A methionine sits at the end of a helix in adenine phosphoribosyltransferase, amid tyrosines and arginines. That patch is the target site for a 72-residue minibinder. All structures and binding outcomes here are computational predictions, and none has been measured.

Target sequence: MQTDYAEVVRRTIRSVPDWPVPGVTFRDITPVLQDPRTFRALVDLFVYRYMRQRLDLVAGVDARGFILGSVLAYELNLGFVPVRKKGKLPYRTVAEEYSLEYGNATVEIHTDAVRTGQRVLLVDDLIATGGTMVAAIKLLQRLGANVVEAAAIIDLPYIGGSQHIAETGTPLYTVCQFSATD

Starting binder: MSERIRKLQDYLFGLFFLARALYDLAYSTPSKKIKEEANELYHAAKAIFREVVPEYNKVAEEEDFEYDINDQ

A model of the two together, with the target as the first chain:
Amino acid sequence: MQTDYAEVVRRTIRSVPDWPVPGVTFRDITPVLQDPRTFRALVDLFVYRYMRQRLDLVAGVDARGFILGSVLAYELNLGFVPVRKKGKLPYRTVAEEYSLEYGNATVEIHTDAVRTGQRVLLVDDLIATGGTMVAAIKLLQRLGANVVEAAAIIDLPYIGGSQHIAETGTPLYTVCQFSATD
Amino acid sequence: MSERIRKLQDYLFGLFFLARALYDLAYSTPSKKIKEEANELYHAAKAIFREVVPEYNKVAEEEDFEYDINDQ
């Protein structure tokens, strides 16, 4: 009866060496999404954690954060708002730029995505550098949101993103972690 | 914590674990009848769960209650 859903999810994640470039191991959640039992177990981990949290909406990061984030919003009977790469949202937006190893990137959110004081859960699939997540936190806070927690399926702590997120003061929850040697 | 919050938390817990049990039963049972009925109840339990969440959120906001996930 005592099934460790986090361990089931971790074992189901596919590791693809040298993709998209040599030296990178991509942690692919597609096998988790394709299997209905494992996908339900993943969603249940987040529903269990957040069903007693007072939340107003879920925000998800472009593009894989939309998958978990929208399902979780639905399960908790909440609205969903996307945080997208620059140029992908129509209508009025606010933007936040952040640094990459080579160059910069920008994310946007609609100016009407949240109201002041709303409690937001911010979701992505994986935390590597944390740059996108930190930028999304800043955007939501600029609109007056209370980002209660950031959440993802996978943390790669050796890259340092989880520390960057912690430095914002926003708590982070992840289902599982991979080290550099996993 | 108020009695209202406690009851709503009990409902959320009960519905969550009922849905989980019904899903597992529907998956594992060799009985076609039990499988069909468990699936129906699973979806009903999830639908009710979804309706209880906003009720809990509303009462928690009215009472300024905040569940501390780390005090579990």
């Amino acid at each position: 009866m005592q099934t460790d859903y986090a361990e089931v999810v971790r074992r189901t994640i596919r590791s693809v060496p040298d993709w998209p470039v040599p030296g990178v191991t991509f942690r692919d959640i597609t096998p988790v999404l394709q299997d209905p039992r494992t996908f339900r177990a993943l969603v249940d981990l987040f529903v269990y954690r957040y069903m007693r949290q007072r939340l107003d909406l879920v925000a998800g990061v472009d593009a894989r954060g939309f998958i978990l984030g929208s399902v979780l919003a639905y399960e908790l009977n909440l609205g969903f708002v996307p945080v997208r790469k620059k140029g992908k949202l129509p209508y009025r937006t606010v933007a936040e730029e952040y640094s990459l190893e080579y160059g910069n990137a920008t994310v946007e959110i609609h100016t009407d995505a949240v109201r002041t004081g709303q409690r937001v859960l911010l979701v992505d699939d994986l935390i590597a550098t944390g740059g996108t997540m930190v930028a999304a936190i800043k955007l939501l806070q600029r609109l007056g949101a209370n980002v209660v927690e950031a959440a993802a399926i996978i943390d790669l702590p050796y890259i340092g993103g989880s520390q960057h997120i912690a430095e914002t003061g926003t708590p982070l929850y992840t289902v599982c972690q991979f080290s550099a040697t996993d | 914590m108020s009695e209202r919050i406690r009851k709503l938390q009990d409902y959320l817990f009960g519905l969550f674990f009922l849905a989980r049990a019904l899903y597992d039963l529907a998956y594992s049972t060799p009985s076609k009848k039990i499988k069909e009925e468990a699936n129906e109840l699973y979806h009903a339990a999830k639908a009710i769960f979804r309706e209880v969440v906003p009720e809990y959120n509303k009462v928690a906001e009215e009472e300024d209650f905040e569940y501390d996930i780390n005090d579990q």

The binder's first helix lies along the target helix carrying that methionine, Met51. Its second helix reaches target residues Tyr74 to Asn77, and its tail runs past target Arg49 and Arg52. Each mutant is made from the working design, the best binder so far, and compared with it.

What happens when the binder takes Phe16Leu and Tyr42Leu? The mutant ranks far worse and cannot be placed reliably on the target. Phe16, in the first helix, normally rests against target Asp44, Val47, Tyr48 and Met51, while Tyr42 only grazes target Arg40. Losing the broad ring at 16 is the likelier cause.

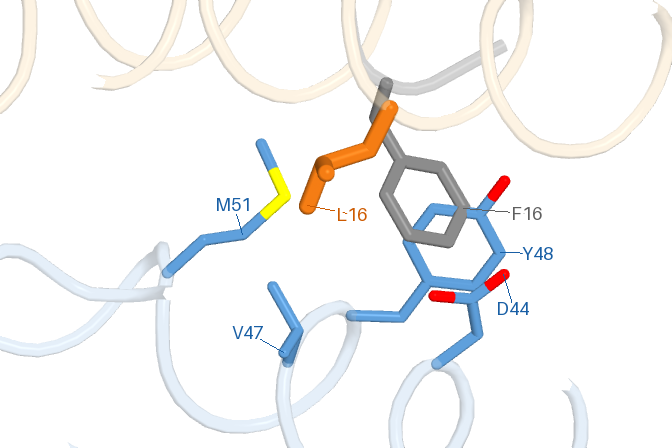
Phe16Leu beside target Asp44, Val47, Tyr48 and Met51, with the old side chain gray, the new one orange and target residues blue. In every panel, a dashed line is a polar contact in that particular model; the text follows the consensus of the predictions, so the two can differ.

How do Gln9Ser and Glu66Ala fare? They rank better and enter the working design. Early in the first helix, serine hydrogen-bonds to target Arg52, which glutamine only leaned on. In the tail, alanine gives up a salt bridge to target Arg119. The new hydrogen bond may outweigh that loss, though neither mutation is tested alone.

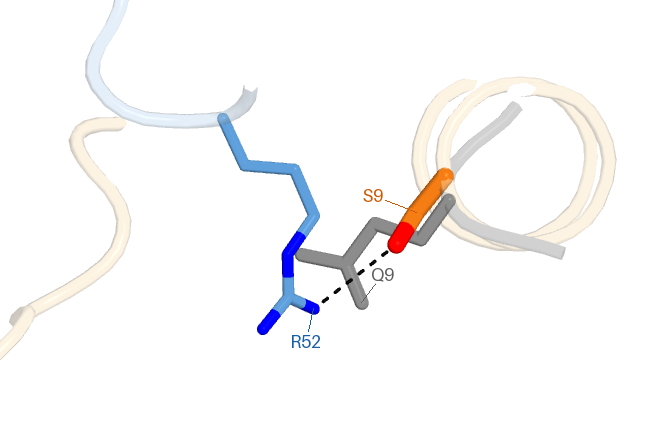
Gln9Ser beside target Arg52.

What about Arg20Val with Asp64Tyr? This pair ranks worse. Valine escapes a like-charge approach to target Arg40, but loses arginine's salt bridge to target Asp44 and hardly reaches target Tyr5, so it may be too short. Tyr64, in the tail, finds no lasting partner.

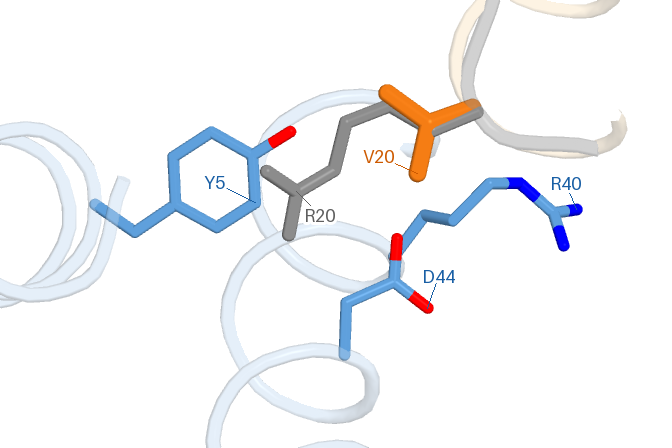
Arg20Val with target Tyr5, Arg40 and Asp44.

Where do Phe16Tyr and Glu51Tyr leave the binder? It ranks far worse. Tyr16 keeps target Asp44 and Val47 but loses Tyr48 and Met51, perhaps because its hydroxyl suits this largely nonpolar surface poorly. Binder position 51 just brushes target Asn77 either way.

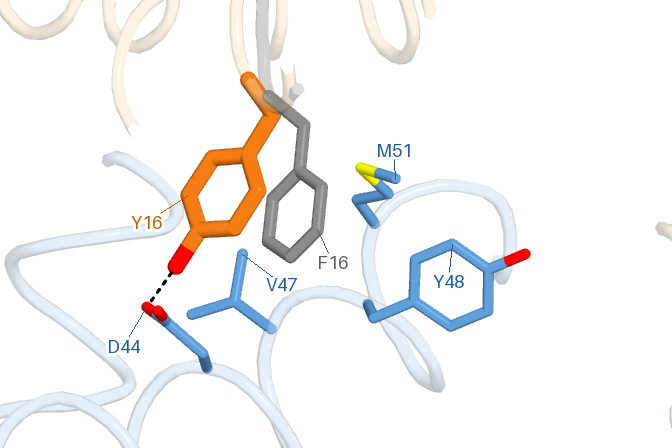
Phe16Tyr with target Asp44, Val47, Tyr48 and Met51.

What comes of Leu12Ala and Ala66Gly? The result ranks far worse. Only light contacts vanish, Leu12's with target Met51 and Arg52 and Ala66's with target Arg54, which hardly explains the drop. A smaller side chain may support the first helix less well, and glycine may loosen the tail.

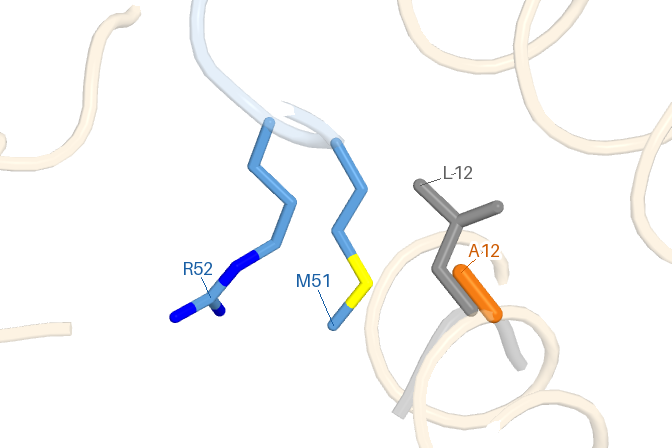
Leu12Ala near target Met51 and Arg52.

How does the binder respond to Leu12Ile and Phe49Met? It ranks far worse. Ile12 settles against target Met51, but Met49, in the second helix, loses the phenylalanine's contact with target Val47. Binder Val53 also parts from target Leu76. A flexible chain may fill this hydrophobic space less well than a ring.

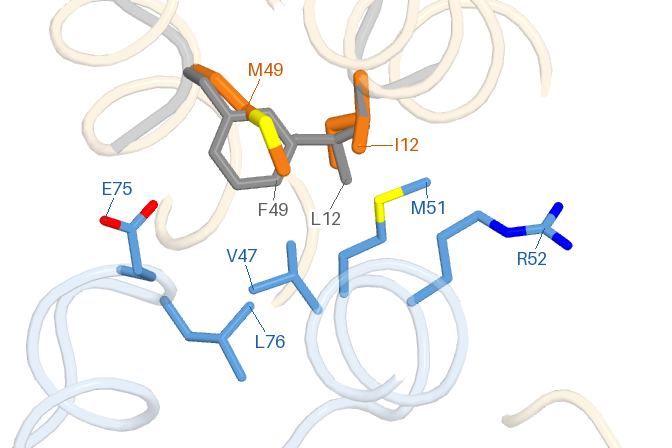
Phe49Met and Leu12Ile with target Val47, Met51, Arg52, Glu75 and Leu76.

What do Phe13Pro and Tyr67Arg do? Together they rank far worse. Pro13 loses target Tyr48 and, lacking a backbone NH, probably disturbs the first helix. Arg67 gives up tyrosine's hydrogen bond and packing with target Arg52, whose charge may repel it.

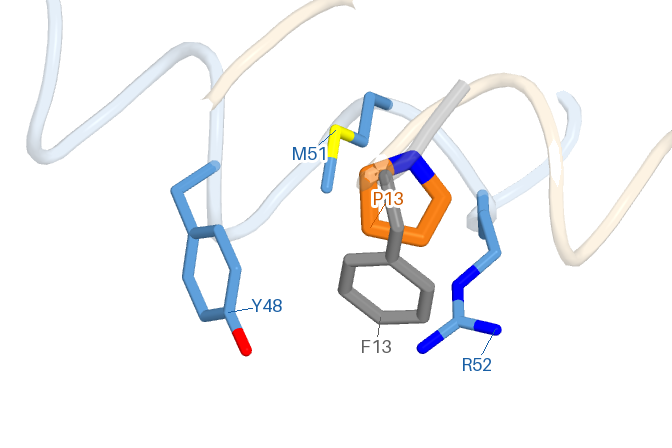
Phe13Pro with target Tyr48, Met51 and Arg52.

And Phe16Leu paired with Gln72Arg? This mutant ranks far worse. Leu16 holds target Tyr48 and Met51 but no longer reaches Asp44 or Val47, suggesting it covers too little surface. At the tail's tip, Arg72 loses glutamine's light contacts with an arginine-rich stretch of the target.

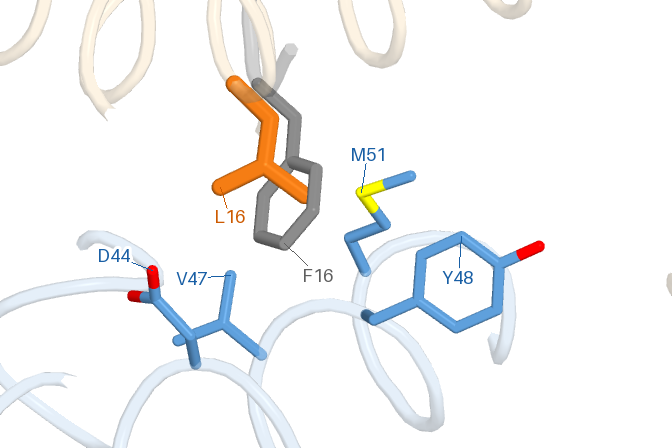
Phe16Leu with target Asp44, Val47, Tyr48 and Met51.

What is the effect of Tyr27Gln and Arg50Val? The design ranks worse. Gln27 still lies against target Arg37. In the second helix, Val50 keeps the backbone hydrogen bond to target Asn77 but loses Tyr74 and Glu75, where arginine's length and positive charge seem a closer match.

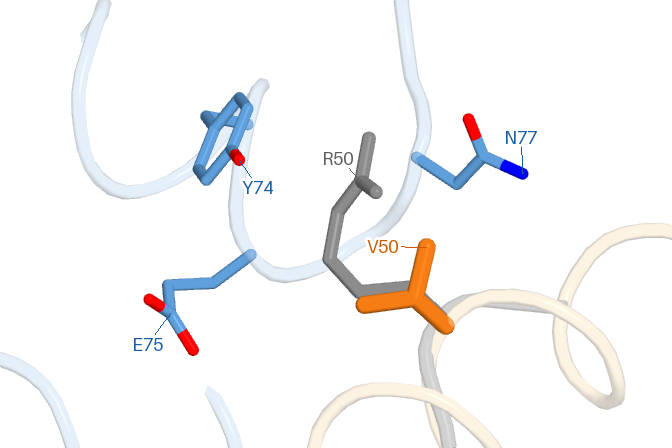
Arg50Val with target Tyr74, Glu75 and Asn77.

How do Phe17Asp and Arg50Ile compare with the working design? They rank far worse. Ile50, like valine, touches only Asn77 on the target. Asp17 also abandons the ring's packing against target Tyr48, and putting a charge beside that aromatic surface may explain the larger drop.

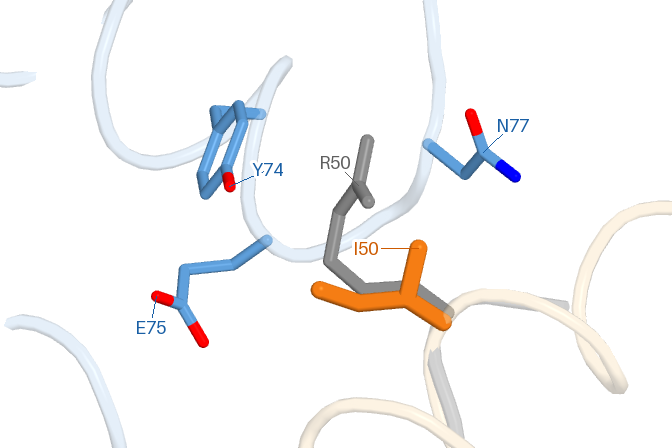
Arg50Ile with target Tyr74, Glu75 and Asn77.

What follows from Tyr23Glu and Ala66Glu? The mutant ranks better and becomes the working design. Where Tyr23 merely packed against target Arg37 and Arg40, glutamate forms salt bridges with them. The restored Glu66 pairs with target Arg54 and Arg119. Both mutations bring acid to basic patches, so either could contribute.

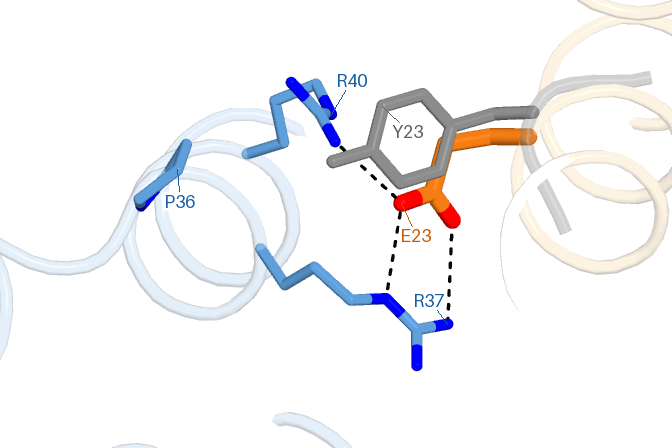
Tyr23Glu with target Pro36, Arg37 and Arg40.

How do Arg50Ser and Asp64Gly turn out? They rank far worse. Ser50 retains only the backbone hydrogen bond to target Asn77. Gly64 loses a faint contact with target Arg54, and backbone hydrogen bonds to target Gln53 and Arg54 disappear nearby, possibly reflecting a looser tail.

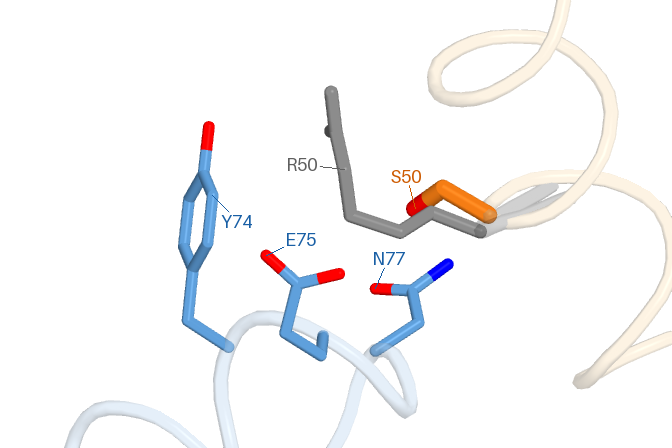
Arg50Ser with target Tyr74, Glu75 and Asn77.

What of Phe16Trp with Arg50Tyr? The combination ranks far worse, with no dependable binding arrangement predicted. Tryptophan may be too bulky for the space by target Val47 and Met51, and tyrosine lacks arginine's charge beside target Glu75. Their effects cannot be separated.

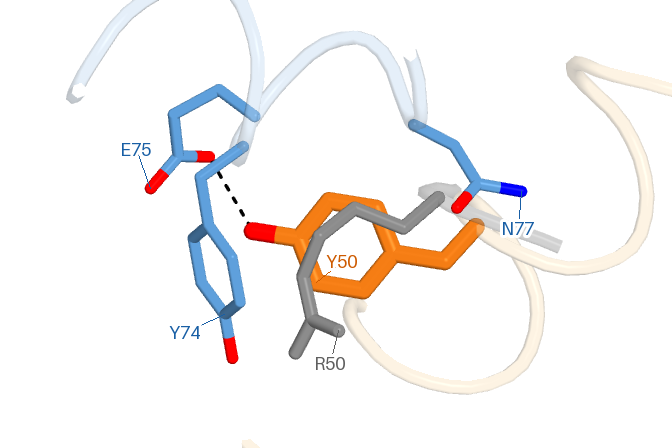
Arg50Tyr with target Tyr74, Glu75 and Asn77.

What happens with Val53Asp and Glu66Lys? This mutant ranks far worse, and its position on the target is uncertain. In the earlier arrangement, aspartate would put a charge where valine meets target Leu76, and lysine would face target Arg54 and Arg119. Either mismatch could be responsible.

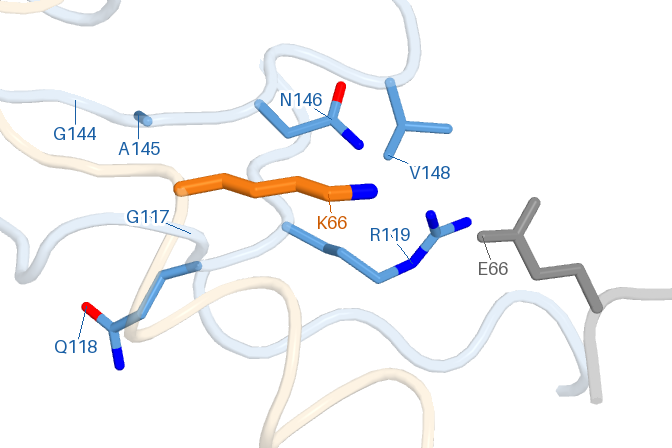
Glu66Lys, with the mutant laid onto the earlier design's pose, near target Gln118, Arg119 and Asn146.

Where do Glu61Pro and Phe65Ala land? They rank far worse. Both original residues only skim target Arg54, yet binder Glu66 now loses its salt bridges. Proline late in the second helix, or the missing ring just beyond it, may alter how the tail sits.

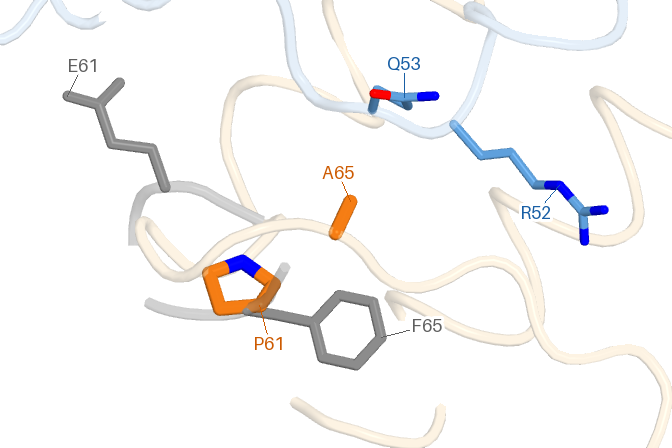
Phe65Ala and Glu61Pro near target Arg52 and Gln53, with the old binder laid onto the new pose.

What about Glu51Ser and Phe65His? The pair ranks far worse. Ser51 grazes target Asn77 as glutamate did, while His65 loses touch with target Arg54. Binder Tyr56 and Ala60 lose hydrogen bonds to target Arg52 and Arg54, respectively. Phe65 may therefore help shape the binder despite its slight contact.

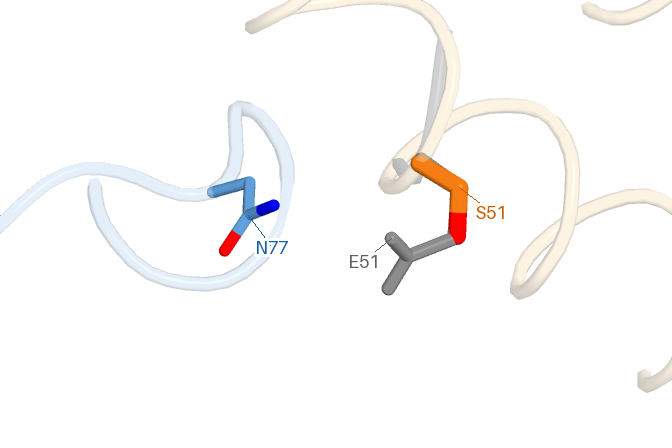
Glu51Ser beside target Asn77.

What do Phe13Val and Arg20Leu bring? The mutant ranks better, and both are carried forward. Val13 packs against target Met51, whereas Phe13 had been resting on target Tyr48. Leu20 gives up arginine's hydrogen bond to target Tyr5 but packs against it, which the shorter valine scarcely did. Binder Phe16 gains target Met1, although Glu23 loses its bridge to target Arg37. Snugger nonpolar packing plausibly explains the gain.

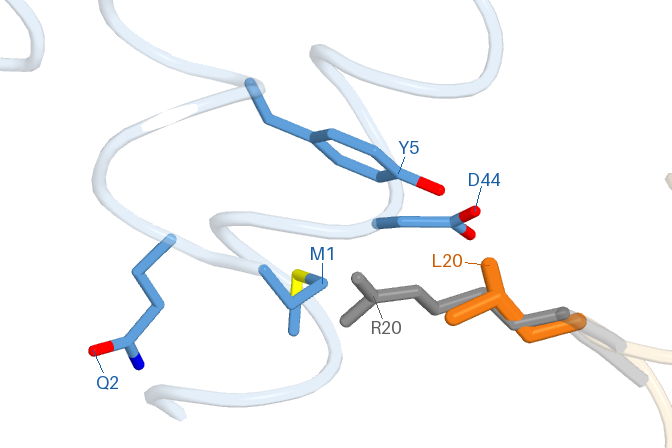
Arg20Leu with target Met1, Gln2, Tyr5 and Asp44.

How do Glu23Asp and Ile69Ala perform? They rank worse. Asp23 bridges target Arg37 and Arg40, so it looks well matched. Ala69, however, loses isoleucine's packing against target Arg49, Tyr50 and Gln53, and binder Gln72 lets go of target Arg49. The weakened tail contact is the likelier cause.

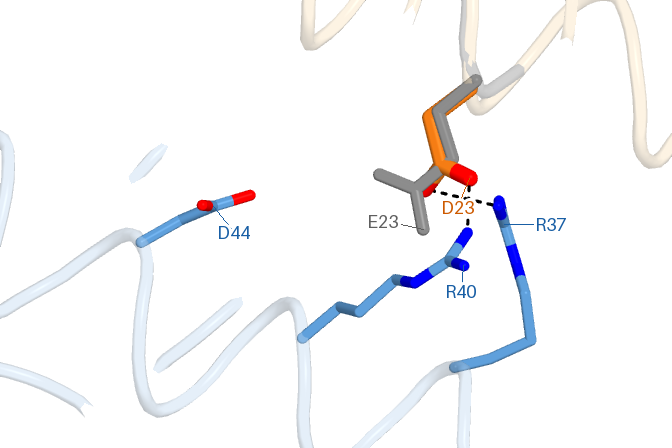
Glu23Asp with target Arg37, Arg40 and Asp44.

The best design overall carries Gln9Ser, Phe13Val, Arg20Leu and Tyr23Glu, with position 66 back at glutamate. It ranks far better than the start, and its interface is predicted with confidence.

Final binder: MSERIRKLSDYLVGLFFLALALEDLAYSTPSKKIKEEANELYHAAKAIFREVVPEYNKVAEEEDFEYDINDQ

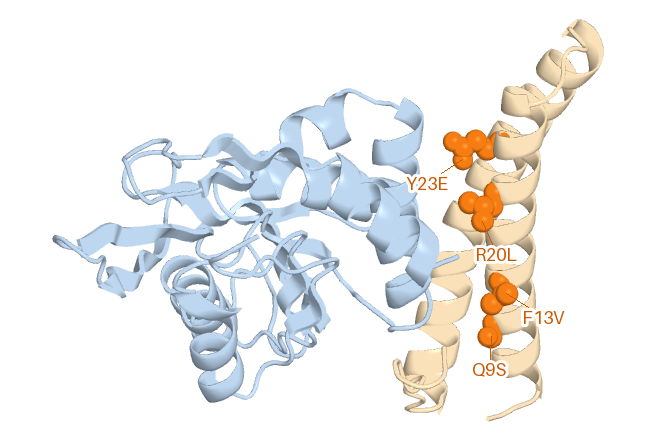
The final complex, with the target pale blue, the binder pale orange and side chains that differ from the start as orange spheres.

The predictions favor a hydrophobic center over target Val47, Tyr48 and Met51, supplied by binder phenylalanines at 16, 17 and 49, with Leu12 and Val13 alongside. Binder Leu20 covers target Tyr5, and Val53 meets target Leu76. Around this center, they favor complementary charges: binder acids at 23 and 24 for target Arg37 and Arg40, Glu66 for target Arg54 and Arg119, and Lys46 and the long Arg50 by target Glu75. Binder Ser9 and Tyr67 hydrogen-bond to target Arg52, while Ile69 helps seat the tail.

Because mutations come in pairs, individual preferences remain inferences. The predictions argue against replacing Phe16 or Arg50, putting acids on the hydrophobic face, and pointing positive charges at the target's arginines. They also disfavor proline in the helices, glycine in the tail, and swapping out lightly touching residues such as Phe65 that may hold the binder in shape.